# Side-chain changes in a minibinder against a STAS/SEC14 domain protein

The target is a STAS/SEC14 domain-containing protein from unclassified candidate division Zixibacteria.

Target sequence: MSFSMNFTIDADQERRVIFSKIYGIWKEETAHEYHDEFMKVVQPLLTEKWVKLINLLNWKTSYPEMVAVIGEHINWCHTHNAVYSIYVVDNPITRNQLKRMIAHSDYPEECKIFASVSEADRFLKEKGF

Starting minibinder sequence: HLTPKNQKKFDAVYDKLYAILKKIAVDIIATTESEKEADRRSAAAIDKFMALIIRTEKALLAE

This is the structural model for those sequences.
């Protein structure tokens, strides 16, 4: 498990799912820290298909410079065997920002948005994760 | 980095403006028929909000 004031990152090795919770206000530096820690946590999963479930329910609006950094993080995931990037968001501000980050990636079809953790997790289980 | 005093000022301004932004976003969704147009209007409101936040931070860093 990796923890900071801005995020948590946990691997379920058996399911091959990375769970992440996002908090606070992010700047470009925060997005770089997240990617660096994410790469460390995901290392054991990179040789086979894996997925991520990202909980954005407590995330606040962030500085615009981090949008491109997160878009490239999505690209990194899906060029390293990620099959789905799953996001949980229940407010229109965070949903709008998320859509902008996804649009900066080359993998919009792999990104799925749900209103609850329960729905997101069910989707992953139906897909065999 | 902001001083502790100015960080508290920044957080207060952020929280006040974010509460207003949330009300605006809800109103945009309730009054705009097209999802594409609601997304465009919401993005514009978010950009204005972040512009105010950036100006606030710069002003507090200059103190």
């Amino acid at each position: 498990m990796s923890f900071s004031m801005n995020f948590t990152i946990d691997a379920d090795q058996e399911r091959r799912v990375i769970f992440s919770k996002i908090y606070g206000i992010w700047k470009e530096e925060t997005a770089h820290e997240y990617h660096d820690e994410f790469m460390k946590v995901v290392q054991p999963l990179l040789t086979e298909k894996w997925v991520k479930l990202i909980n954005l329910l407590n995330w606040k609006t962030s500085y615009p410079e981090m949008v491109a950094v997160i878009g490239e993080h999505i690209n990194w995931c899906h060029t390293h065997n990620a099959v789905y990037s799953i996001y949980v968001v229940d407010n229109p501000i965070t949903r709008n920002q998320l859509k902008r980050m996804i649009a900066h990636s080359d993998y919009p079809e792999e990104c799925k948005i749900f209103a609850s953790v329960s729905e997101a997790d069910r989707f992953l289980k139906e897909k065999g994760f | 980095h902001l001083t502790p005093k100015n960080q508290k000022k920044f957080d207060a301004v952020y929280d006040k403006l974010y509460a207003i932004l949330k009300k605006i976003a809800v109103d945009i969704i309730a009054t705009t028929e097209s999802e594409k147009e609601a997304d465009r209007r919401s993005a514009a409101a978010i950009d204005k909000f972040m512009a105010l936040i950036i100006r606030t931070e710069k002003a507090l860093l200059a103190e």

The structures and binding effects described here are plausible, but all are computed and none is measured.

## D15Q

D15Q is expected to leave affinity about level with that of the starting design, the first parent. Binder Asp15 forms a salt bridge with target Lys60, whereas neutral Gln15 finds no lasting partner. The bridge appears dispensable, and the parent is retained.

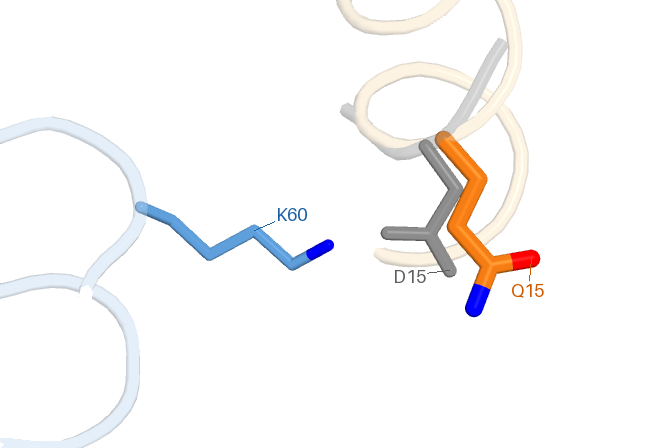
D15Q beside target Lys60, with the old side chain in gray, the new one in orange and the target in blue. These views use one predicted model apiece and draw its polar contacts as dashes; the text goes by what most predictions agree on, which may be fewer bonds.

## E57K

E57K is expected to reduce affinity sharply and is dropped. Binder Glu57 forms a salt bridge with target Lys27 and both hydrogen-bonds to and rests against target Tyr63. The variant cannot be placed reliably on the target, possibly because the reversed charge repels Lys27.

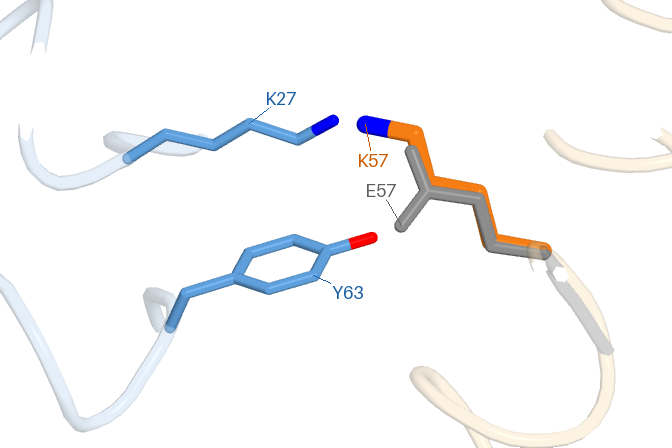
E57K overlaid on the parent's pose, with target Lys27 and Tyr63.

## L21Y

Reduced affinity is expected for L21Y, so the parent stands. Binder Leu21 lies against target Ile93, which the tyrosine only grazes, and binder Tyr14 loses its hydrogen bond to the backbone of target Thr61. The larger, rigid ring probably fits this spot less well than leucine.

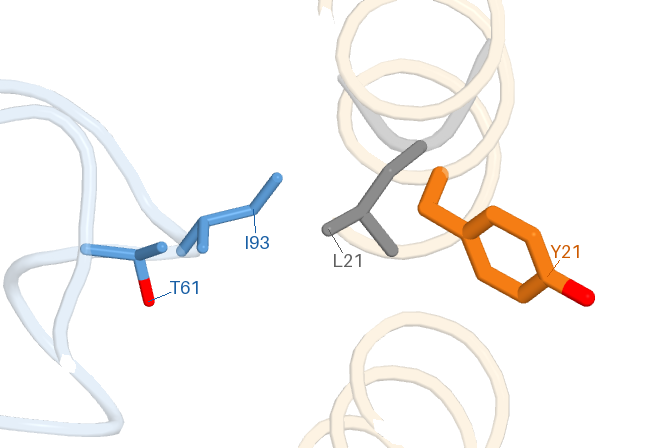
L21Y with target Thr61 and Ile93.

## I46T

With I46T, a large reduction in affinity is expected, and the change is discarded. Binder Ile46 contacts target Ile93 and Asn96, while Thr46 meets Gln97 instead. A shorter, more polar side chain likely gives up useful hydrophobic packing against this target helix.

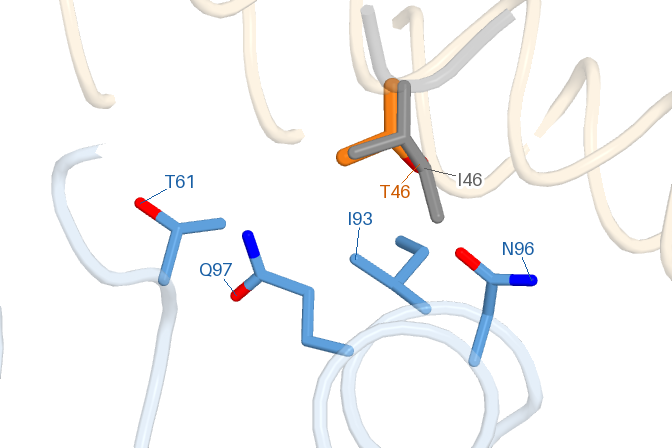
I46T with target Thr61, Ile93, Asn96 and Gln97.

## A25M

A25M is expected to make little difference to affinity and is not kept. Binder Ala25 touches target Pro92, and methionine extends to Ile93 as well. Binder Met50 meanwhile loses contact with target Thr61 and Ser62, which may offset the added packing.

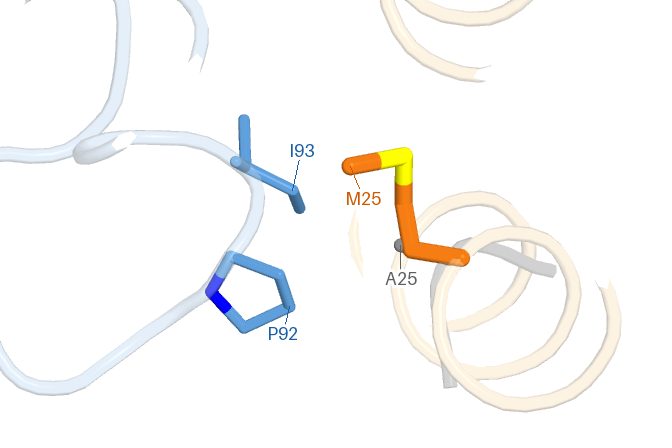
A25M with target Pro92 and Ile93.

## Y14V

Y14V is expected to reduce affinity greatly, leaving the parent in place. Binder Tyr14 lies across target Ile25 and Lys60 and hydrogen-bonds to the Thr61 backbone; valine keeps only the Ile25 contact. Binder Tyr18 and Lys22 also leave target Ile93, suggesting that the ring helps seat the binder's first helix.

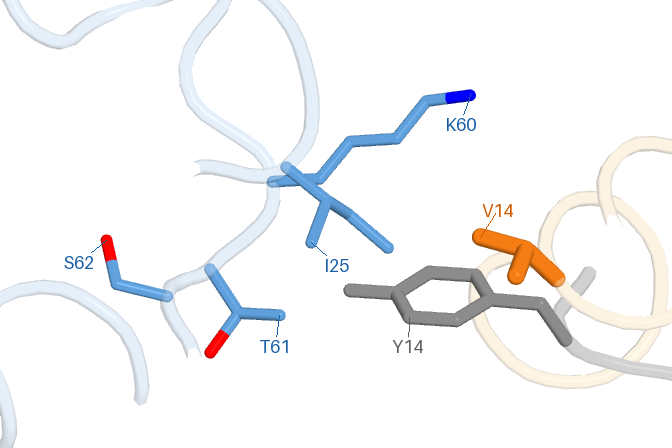
Y14V with target Ile25, Lys60, Thr61 and Ser62.

## I46V

Affinity is expected to be much reduced by I46V, which is set aside. Like threonine, valine at binder position 46 trades target Ile93 and Asn96 for Gln97. Because valine is nonpolar, lost reach is a likelier common cause than polarity.

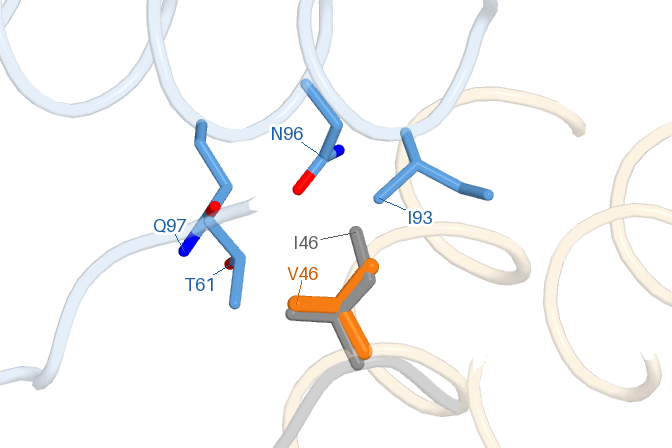
I46V with target Thr61, Ile93, Asn96 and Gln97.

## F10K

F10K is expected to reduce affinity severely and is rejected. Binder Phe10 only brushes target Ile25 and Tyr63, yet the lysine variant has no dependable bound model. Such light contacts do not explain the size of the effect, though a positive charge may be poorly tolerated near these residues and target Lys27.

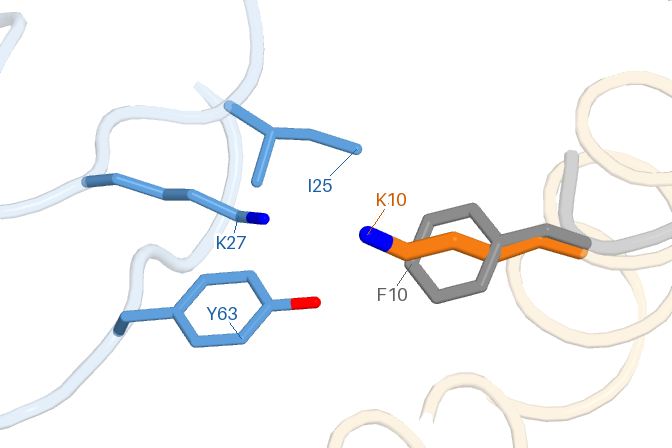
F10K overlaid on the parent's pose, with target Ile25, Lys27 and Tyr63.

## K22Y

K22Y is expected to enhance affinity, and this variant becomes the parent. Binder Lys22 touches only target Ile93, whereas Tyr22 covers Asn91, Pro92 and Ile93 at the start of a target helix. Aromatic rings often stack well on proline, so the broad ring plausibly suits this surface better than a flexible, charged chain.

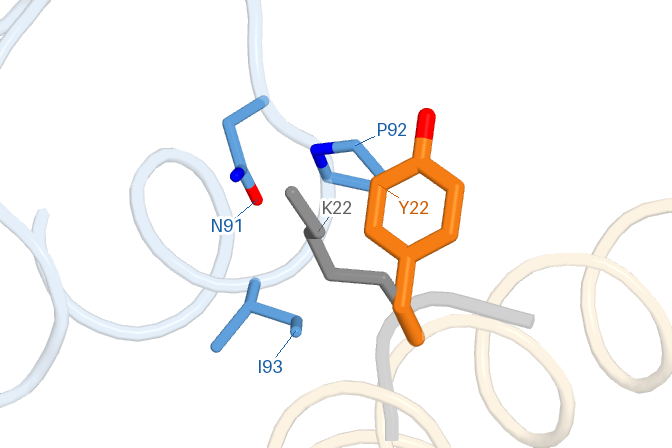
K22Y with target Asn91, Pro92 and Ile93.

## F49Y

No appreciable shift in affinity is expected from F49Y, and the K22Y parent remains. Binder Phe49 touches target Thr61, while Tyr49 has no persistent contact. Binder Tyr18 gains a hydrogen bond to the backbone of target Lys60, which may compensate.

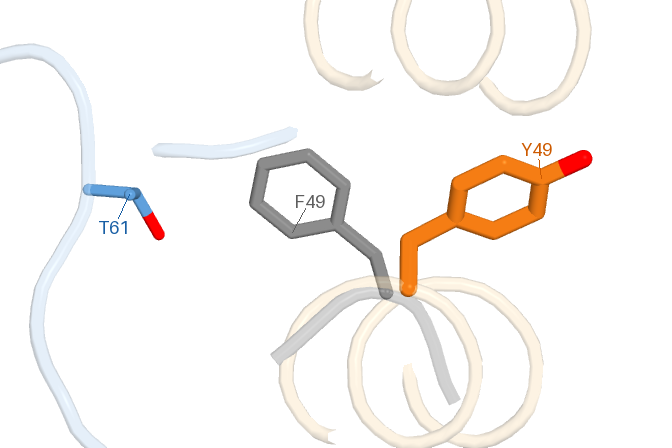
F49Y with target Thr61.

## F10L

F10L is expected to leave affinity roughly unchanged and is not adopted. Leucine gives up the faint contacts of binder Phe10 with target Ile25 and Tyr63. Together with F10K, this suggests that nonpolar character matters more here than the ring.

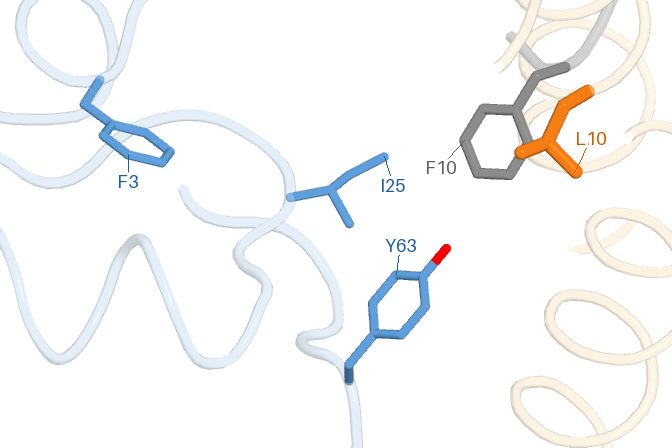
F10L with target Phe3, Ile25 and Tyr63.

## Y14F

Enhanced affinity is expected for Y14F, making K22Y+Y14F the parent. Binder Phe14 lacks the tyrosine's hydrogen bonds to target Thr61 but rests against that residue, as well as Ile25 and Lys60. Target Lys60 loses its salt bridge with binder Asp15, while its backbone gains a hydrogen bond with binder Tyr18. Given Y14V, the ring seems to be the useful part, and the hydroxyl may not repay the cost of shedding water.

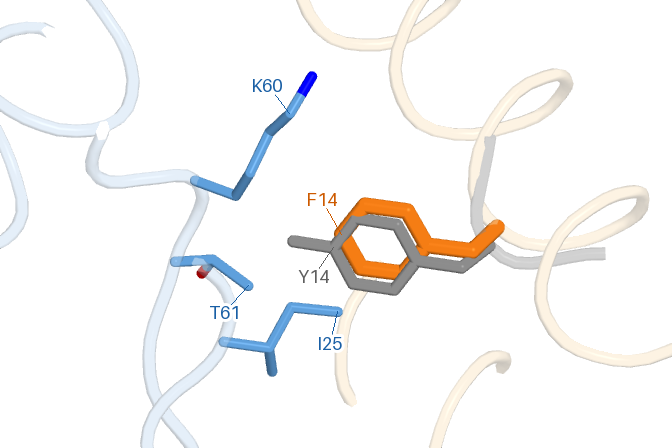
Y14F with target Ile25, Lys60 and Thr61.

## I46V on the current parent

On K22Y+Y14F, I46V is again expected to reduce affinity, and isoleucine stays. Binder Ile46 here spans target Ile93, Asn96 and Gln97, of which valine reaches only Gln97. The repeated pattern supports a need for isoleucine's extra carbon.

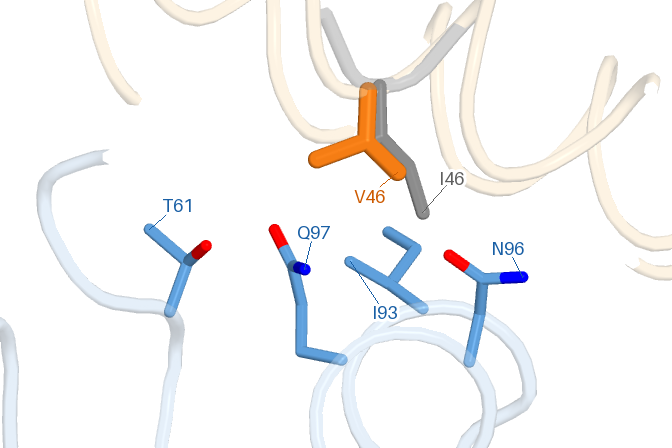
I46V with target Thr61, Ile93, Asn96 and Gln97.

## A62Q

A62Q is expected to be about neutral for affinity and is not carried forward. Neither alanine nor glutamine makes a sustained target contact from this position near the binder's C-terminus.

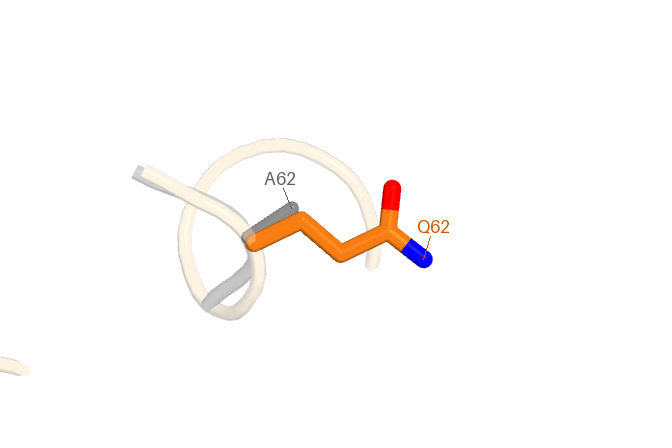
A62Q, with no target residue near enough to be drawn.

## S42R

S42R is expected to reduce affinity, so serine is retained. Binder Ser42 only skims target Asn96, whereas Arg42 lies against it. Binder Gln7 loses contact with target Met1, but it also does so in the neutral A62Q variant. The contacts therefore leave this result unexplained.

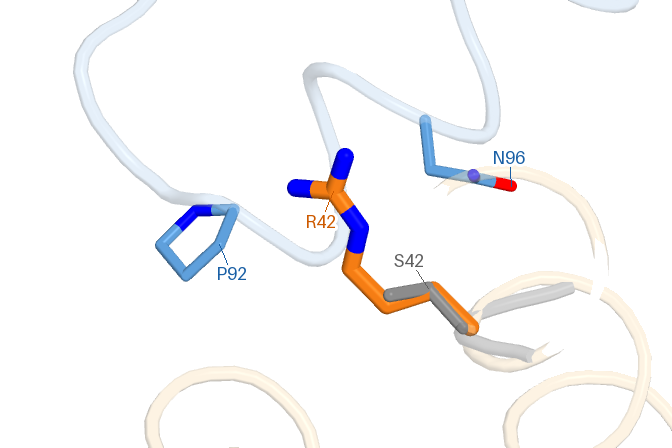
S42R with target Pro92 and Asn96.

## M50N

A reduction in affinity is expected with M50N, and the parent holds. Binder Met50 rests on target Tyr63, while Asn50 touches Pro64 instead. Binder Ile53 picks up target Tyr63, and binder Ile54 loses target Pro64. A short polar amide is probably a poorer match than methionine for this largely nonpolar patch.

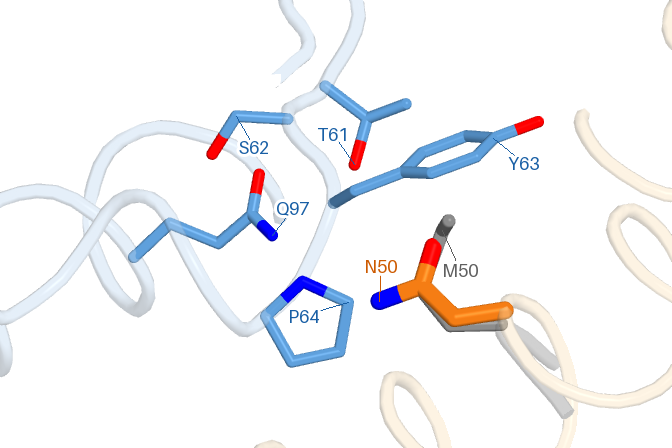
M50N with target Thr61, Ser62, Tyr63, Pro64 and Gln97.

## A25V

A25V is expected to enhance affinity and joins the parent. Binder Val25 contacts target Pro92, as alanine does; binder Met50 regains target Thr61, and binder Ile29 leaves Pro92. Since A25M is neutral on an earlier parent, compact bulk near the backbone may fill this space better than a long chain.

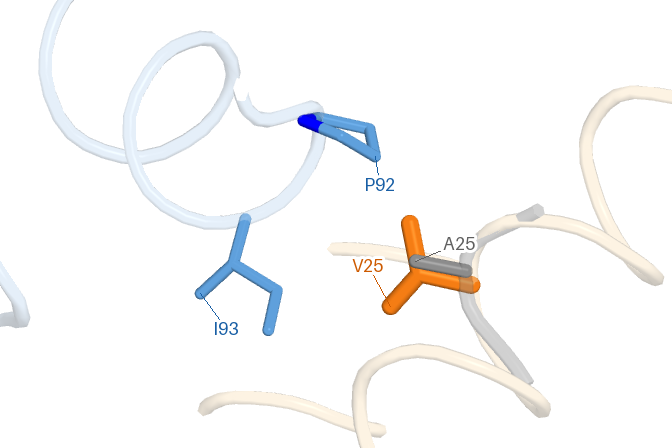
A25V with target Pro92 and Ile93.

## Y18R

With Y18R, affinity is expected to stay about the same, and tyrosine is kept. Binder Arg18 preserves the packing against target Lys60 and the hydrogen bond to its backbone, but lacks the tyrosine's contacts with target Asn91 and Ile93. Binder Tyr22 also loses Ile93. The shared Lys60 interactions may be the main contribution of this position.

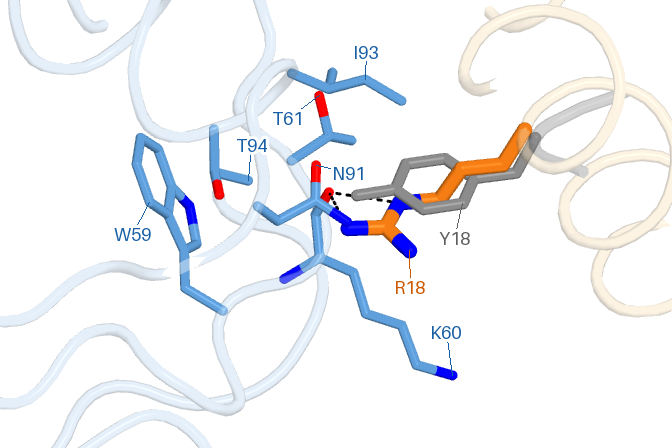
Y18R with target Trp59, Lys60, Thr61, Asn91, Ile93 and Thr94.

## Sequence and interface preferences

The highest-ranked variant is Y14F+K22Y+A25V, a combination expected to enhance affinity greatly over the starting design.

Its sequence: HLTPKNQKKFDAVFDKLYAILYKIVVDIIATTESEKEADRRSAAAIDKFMALIIRTEKALLAE

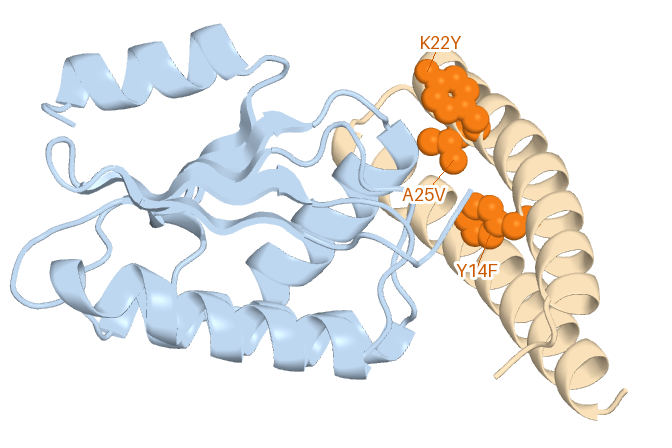
The Y14F+K22Y+A25V complex, with the target in pale blue, the binder in pale orange and the changed side chains as orange spheres.

On the binder's first helix, the predictions favor closely fitted hydrophobic side chains. Position 14 does best with an aromatic ring lacking a hydroxyl, set against target Ile25, Lys60 and Thr61. The target's Asn91 to Ile93 stretch is best matched by binder Leu21, Tyr22 and a compact Val25. Binder position 10 accepts phenylalanine or leucine, and position 18 accepts tyrosine or arginine, both of which reach the backbone of target Lys60.

On the second helix, they favor binder Ile46 against target Ile93, Asn96 and Gln97, binder Met50 against target Thr61 and Tyr63, and the acidic binder Glu57 beside target Lys27. The model also places binder Ile53 and Ile54 on target Tyr63, and pairs binder Glu35 and Asp39 with target Lys99 and binder Asp47 with target Arg100, although no variant tests these positions.

The changes tried at binder positions 15, 49 and 62 matter little. The predictions disfavor lysine at 10 or 57, valine at 14 and shorter side chains at 46, along with tyrosine at 21, arginine at 42 and asparagine at 50.